# An antibody Fv against glyoxalase domain-containing protein 5

Target sequence: MIKRLDHLVLTVRDVQATCAFYTRYLQMELITFKGDRKALKFGQQKINLHQYGNEFEPKAHHPTPGSGDLCFITSEPIKLIQTRLESKGIRLEEGPVQRTGANGPILSIYFRDPDGNLLELSNEL

Starting Fv: VH: QVQLVQSGAEVKKPGASVKVSCKASGYITVYDRIHWVRQAPGQGLEWMGWIYLTDGKTNYAQKVQGRVTMTADTSTSTAYMDLRSLRSDDTAVYYCARSYLYLVLSVWGQGTTVTVSS VL: DIVMTQTPLSLSVTPGQPASISCKSSQSVVDSDGYNDLYWYLQKPGQPPQLLIYEGSNRASGVPDRFSGSGSGTDFTLKISRVEAEDVGIYYCMQYLNLLGTFGQGTKVEIK

Predicted starting complex, target first:
């Protein structure tokens, strides 16, 4: 029945700042659709963005900046990513540490985006 | 968006200390650093270091290491720069400035004049 | 420490004419992603500095398009295509590699 997550929505304080963060530090592709809507594409998925206080309908009952807690799988070695991000002022909240992923154990680092959403980047082990 | 307001001018004698405040307004993230930059009369800009407002972690320029202490009060979003053992060549305008990741020193305070004279 | 050297230290420019300022670093200021950690600031008389250019070539918000930055690695240039009276002041380059800042000496730009 369900094959995959096609997309999710983040409600954010500043769409441009979120676009800049995800394209620059997570290497996601910026997409503009329906005239002025922004999304961040990666692999077979995307994240659609809503401006807090001016969300597109239909929307979540409680669209709340900073309520996201997301894990992304990457093939790039986590320790190289950590070194690169830290040299640019990204502050890790935790890791590298082993966690349980959907398909087995993963090695993860954690940090925050501009709204305080928790981001986890992981290698599959 | 973020604005920085500094404390008023100070006149000090050699050997004293001075503490300058810098209050940030607007939304503050874990990536916001407050820098201190000074400028002696007729001279260029000298970077002194930065502090993270949210947890008080610091990084100091080597030239001022040992005489400067930077602190932050997260409840008021205020950064402080305390310079001790003042000398006449510490006479300068002291600026605070905000960085957010790659946007370095993008917002500046109005400056605080510190005069060290006997 | 990375030393930043600006040339010239002073410029006198006829209004409407171009101006060019060089900034050279003692070592590369390119980060691990290939971005130049190089910034330009203008300090107008009696004012605090203001950001003009970030990462070598990007104009900060509200900066007129007559300002442009170029260069890479160790050699950087700020150009003003047509100098106006409000462009008078002292221009500084700054590197910020690894979260440690160093300013150049400054270049004073005047109208003659």

The site on glyoxalase domain-containing protein 5 combines a hydrophobic patch (Phe21, Tyr25, Ile90) with many basic side chains (Arg13, Arg24, Arg84, Lys88, Arg91, Arg112). Antibody residues are marked HC for the heavy chain and LC for the light chain, and are numbered sequentially along each. In the starting model, LC Asp31 and LC Asp33 form salt bridges with target Lys88, LC Glu55 with target Arg24, and HC Asp55 with target Arg91.

All structures and binding changes described here are computed, and none was measured. The starting Fv is the first running best.

## CDR-H1 and the CDR3 loops

Q: HC Tyr31 lies against target Phe21, Ile90, Arg91 and Arg112, and hydrogen-bonds to the Arg112 backbone. What does HC Y31N do?

A: Predicted affinity is about the same, so the mutation is not kept. HC Asn31 retains the Ile90 contact and bonds to the backbones of both Arg91 and Arg112, while HC Arg33 gains a bond to the target Gly89 backbone. New polar contacts may offset the lost ring packing.

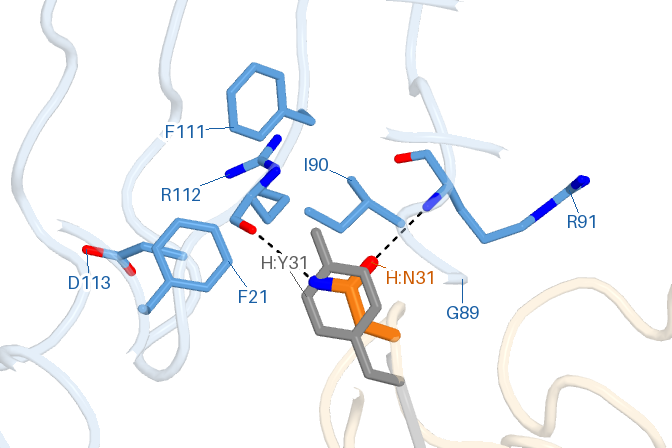
HC Y31N, with the old side chain gray, the new one orange, and target residues including Phe21, Ile90, Arg91 and Arg112 blue. These views use one predicted model apiece and draw its polar contacts as dashes; the discussion ignores those that don't recur across predictions.

Q: HC Tyr102 rests against target Arg24. How does HC Y102L fare?

A: Predicted affinity decreases. The leucine touches target Ala20 and Arg24, but HC Leu101 loses target Tyr25. A flat ring may suit the arginine's planar, charged end better than a branched aliphatic group does.

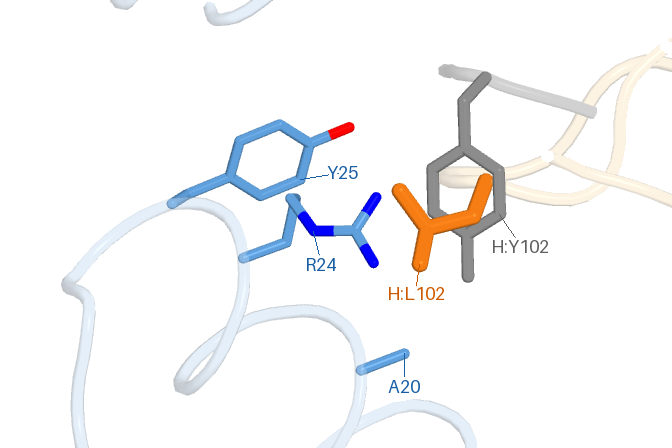
HC Y102L beside target Ala20, Arg24 and Tyr25.

Q: HC Thr29 grazes target Pro114, and HC Val30 grazes target Arg91 and Arg112. What follows from HC T29S + V30A?

A: This variant has lower predicted affinity. The serine still brushes Pro114, the alanine makes no lasting contact, and HC Tyr27 loses its hydrogen bond to target Arg13. The loop may sit differently, though neither mutation can be blamed individually.

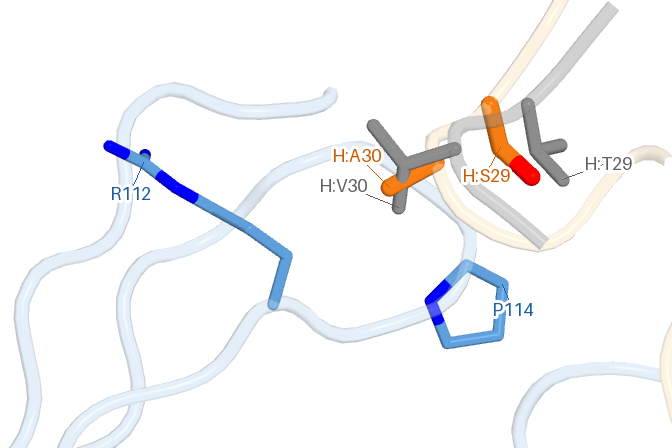
HC T29S + V30A near target Arg112 and Pro114.

Q: HC Y102D replaces the ring against target Arg24 with a negative charge. What happens?

A: Predicted affinity decreases sharply, and the model cannot place the antibody reliably. Aspartate could in principle pair with arginine, but it may be too short, or too costly to strip of water, to replace the ring.

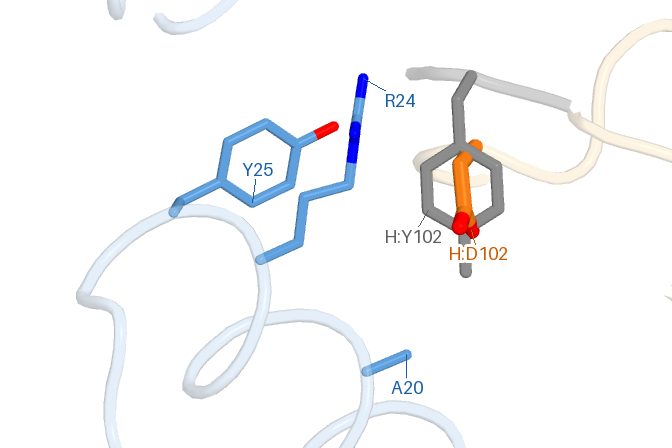
HC Y102D with target Ala20, Arg24 and Tyr25.

Q: What if HC Y102K exchanges that same ring for a positive charge?

A: Predicted affinity is lower than for the running best. The lysine's charge sits close to target Arg24, so repulsion probably adds to the loss of the ring.

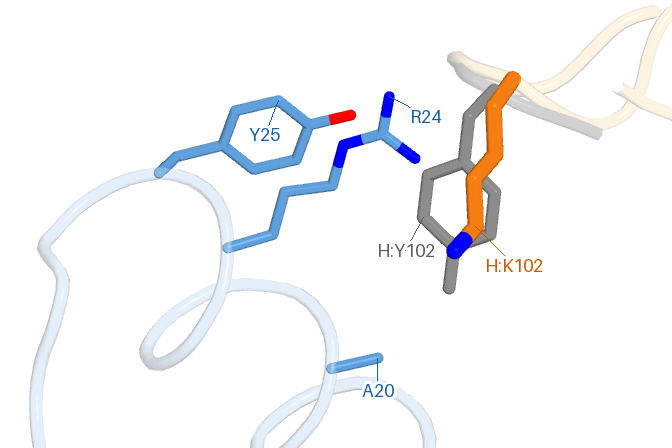
HC Y102K with target Ala20, Arg24 and Tyr25.

Q: HC Leu101 nestles against target Phe21 and Tyr25, while HC Tyr102 meets target Arg24. What is the effect of HC L101Y + Y102F?

A: There is a large decrease in predicted affinity, with no dependable pose to inspect. Crowding at HC position 101, the missing hydroxyl at 102, or both could be responsible.

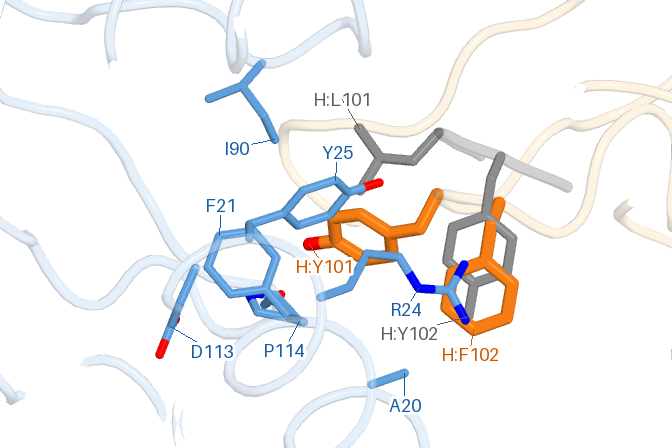
HC L101Y + Y102F among target residues including Phe21, Arg24, Tyr25 and Ile90.

Q: HC Tyr100 lightly touches target Phe21 and Pro114, and LC Asn98 just reaches target Ser87. How does HC Y100L + LC N98G compare?

A: Its predicted affinity is lower. The pose is uncertain, so contacts offer no explanation. Either original residue might help shape its loop.

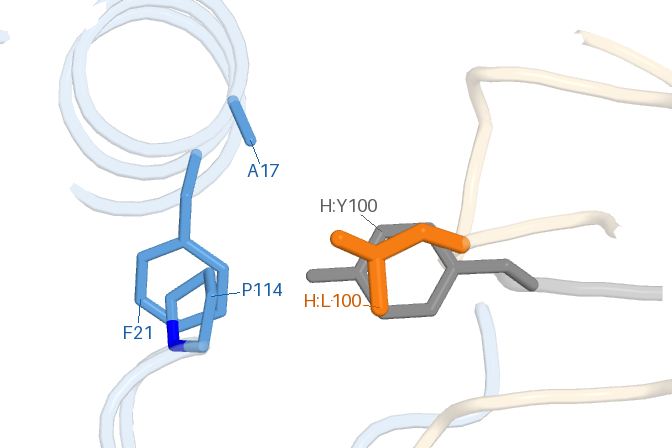
HC Y100L near target Ala17, Phe21 and Pro114.

## The heavy chain around target Gly89 and Arg91

Q: The running best is still the starting Fv, whose HC Tyr52 leans on target Arg91. What does HC Y52Q change?

A: Predicted affinity holds roughly steady, and the variant is set aside. The glutamine only skims target Gly89. CDR-H1 gains contacts with target Asp113 and Pro114, which may balance its own losses at target Arg13 and Arg91 and the missing ring.

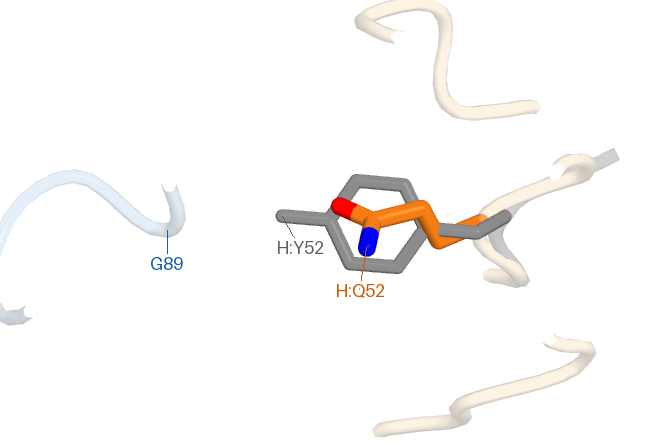
HC Y52Q near target Gly89, with the old binder laid onto the new pose.

Q: HC Tyr27 touches and hydrogen-bonds to target Arg13. HC Tyr31 spans target Phe21, Ile90, Arg91 and Arg112, bonding to the Arg112 backbone. What comes of HC Y27W + Y31F?

A: Predicted affinity decreases, and no trustworthy pose emerges. Both positions lose a hydroxyl and one grows bulkier, so lost hydrogen bonds or poor fit are plausible causes.

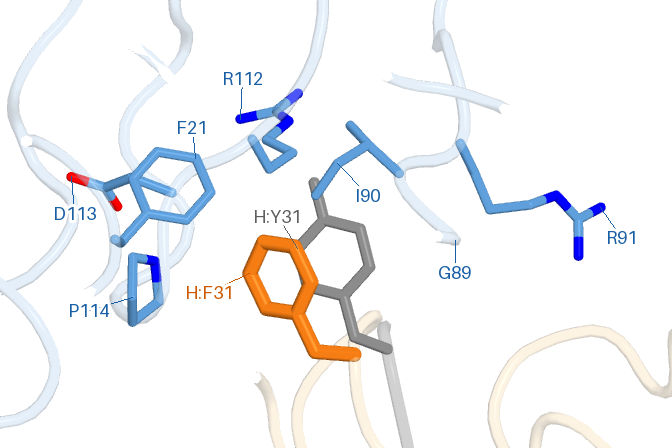
HC Y31F with target residues including Phe21, Ile90, Arg91 and Arg112.

Q: HC V30A + Y31N alters the valine that grazes target Arg91 and Arg112 and the tyrosine that covers those residues, Phe21 and Ile90. How does the pair behave?

A: Predicted affinity increases, and this variant becomes the running best. HC Asn31 bonds to the Arg91 and Arg112 backbones, while HC Ala30 hardly reaches Arg91. HC Tyr27 gains target Asp115, HC Leu101 gains target Ile90, and HC Arg33 bonds to the target Gly89 backbone. Since HC Y31N alone is neutral, alanine seems to help in its company, perhaps by letting the loop settle.

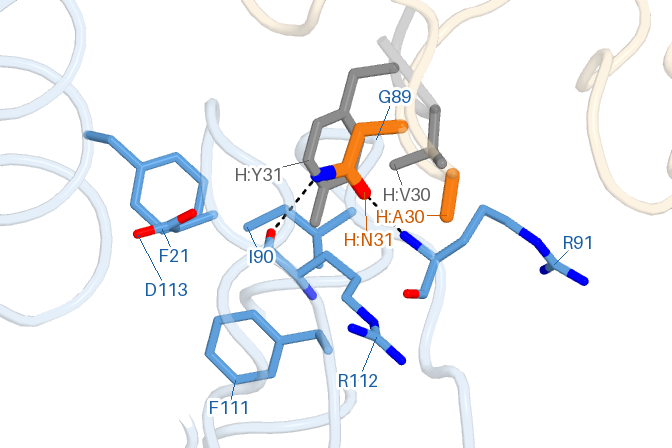
HC V30A + Y31N with target residues including Ile90, Arg91 and Arg112.

Q: HC Arg33 now hydrogen-bonds to the backbone of target Gly89. What does HC R33Q do?

A: Predicted affinity is much higher, making this the new running best. The glutamine has no stable contact with the target, so its contacts do not explain the gain. A likely reason is the removal of a positive charge near target Lys88 and Arg91, which could outweigh the lost bond.

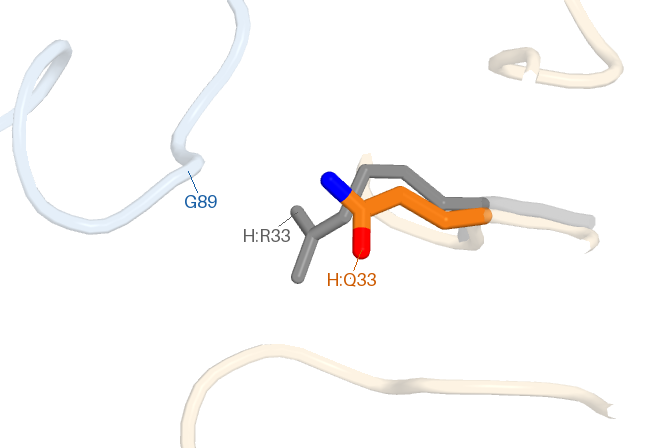
HC R33Q near target Gly89.

## CDR-H3 at the target Arg24 helix

Q: In this running best, HC Tyr102 covers target Ala20 and Arg24. What results from HC Y102G?

A: Predicted affinity decreases steeply. Glycine scarcely reaches target Arg24 and Tyr25. New contacts elsewhere, including a salt bridge from LC Asp31 to Arg24, apparently cannot replace the ring, and glycine may also loosen the loop.

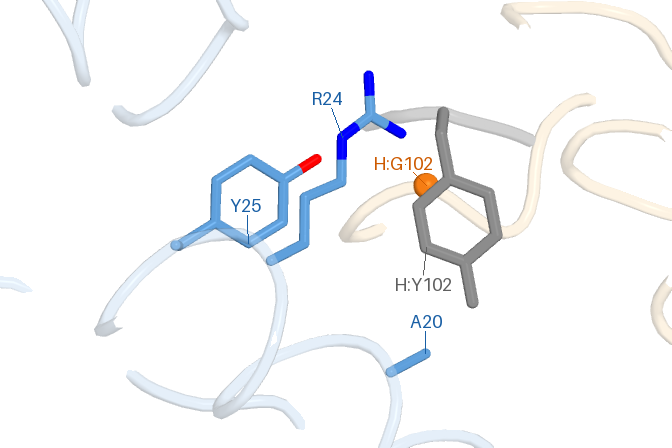
HC Y102G beside target Ala20, Arg24 and Tyr25.

Q: How does HC Y102L fare in this background, replacing the same tyrosine over target Ala20 and Arg24?

A: Predicted affinity is far lower. The leucine touches target Ala20, Phe21, Arg24 and Tyr25, but the antibody shifts and HC Tyr27 loses its hold on target Arg13 and Asp115. Broader local packing seems to come at the expense of CDR-H1.

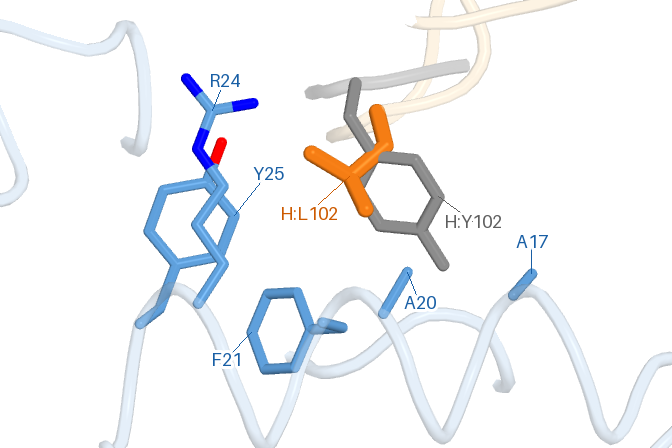
HC Y102L with target Ala17, Ala20, Phe21, Arg24 and Tyr25, the old binder laid onto the new pose.

## CDR-H2 and its neighbors

Q: HC Tyr52 now contacts target Gly89 and Arg91 and bonds to the Gly89 backbone. LC Leu99 also sits against Gly89. What happens with HC Y52F + LC L99V?

A: The variant is lower in predicted affinity. Phenylalanine keeps the Arg91 contact but cannot form the hydrogen bond, and valine only brushes target residues 86 to 89. Either loss at Gly89 could account for the result.

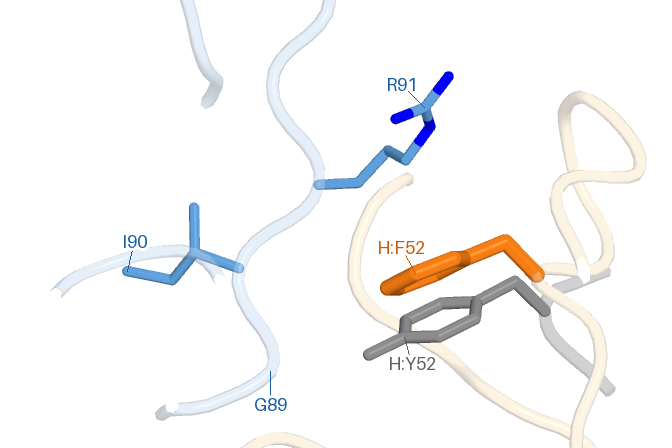
HC Y52F beside target Gly89, Ile90 and Arg91.

Q: HC Asn31 bonds to the target backbone at Arg91 and Arg112, and HC Tyr52 does so at Gly89. What is the effect of HC N31Y + Y52W?

A: Predicted affinity decreases greatly, so neither mutation is kept. Both rings make packing contacts and the Arg112 bond survives, but the bonds to Arg91 and Gly89 disappear. HC Tyr27 also loses its bonds to the target Asp115 and Gly116 backbones. The combined bulk probably disrupts this network.

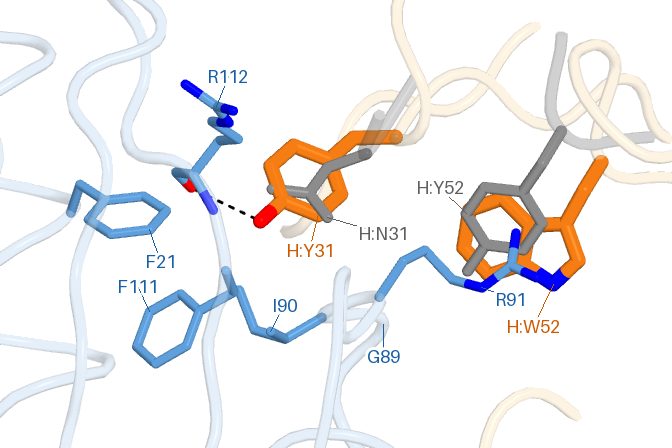
HC N31Y + Y52W with target residues including Gly89, Ile90, Arg91 and Arg112.

## The whole interface

The best design overall carries HC V30A + Y31N + R33Q. Its predicted affinity is much higher than that of the starting Fv, and its interface is modelled with confidence.

Final Fv: VH: QVQLVQSGAEVKKPGASVKVSCKASGYITANDQIHWVRQAPGQGLEWMGWIYLTDGKTNYAQKVQGRVTMTADTSTSTAYMDLRSLRSDDTAVYYCARSYLYLVLSVWGQGTTVTVSS VL: DIVMTQTPLSLSVTPGQPASISCKSSQSVVDSDGYNDLYWYLQKPGQPPQLLIYEGSNRASGVPDRFSGSGSGTDFTLKISRVEAEDVGIYYCMQYLNLLGTFGQGTKVEIK

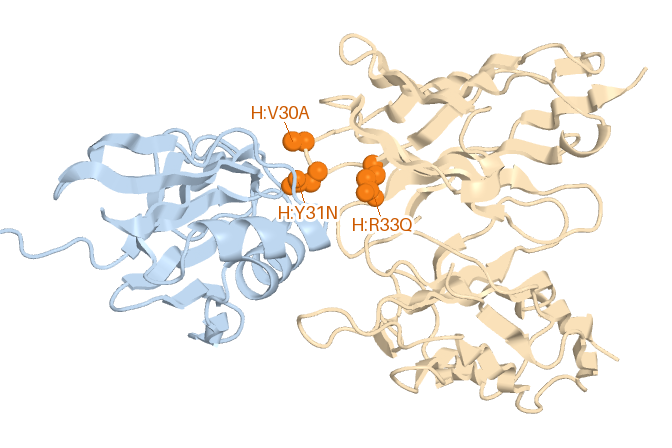
The final complex, with the target pale blue, the binder pale orange, and the side chains changed by HC V30A + Y31N + R33Q as orange spheres.

The predictions favor polar groups that reach the target's backbone: HC Tyr27 at Asp115 and Gly116, HC Tyr52 at Gly89, and HC Asn31, beside a small HC Ala30, at Arg91 and Arg112. In CDR-H3 they favor keeping HC Leu101 on the hydrophobic patch and HC Tyr102 against target Arg24. Acidic residues in CDR-H2 and the light chain complement the basic surface, and neutral glutamine is preferred over arginine at HC position 33.

They disfavor charged, aliphatic or absent side chains at HC position 102, and added bulk at HC positions 31 and 52 together.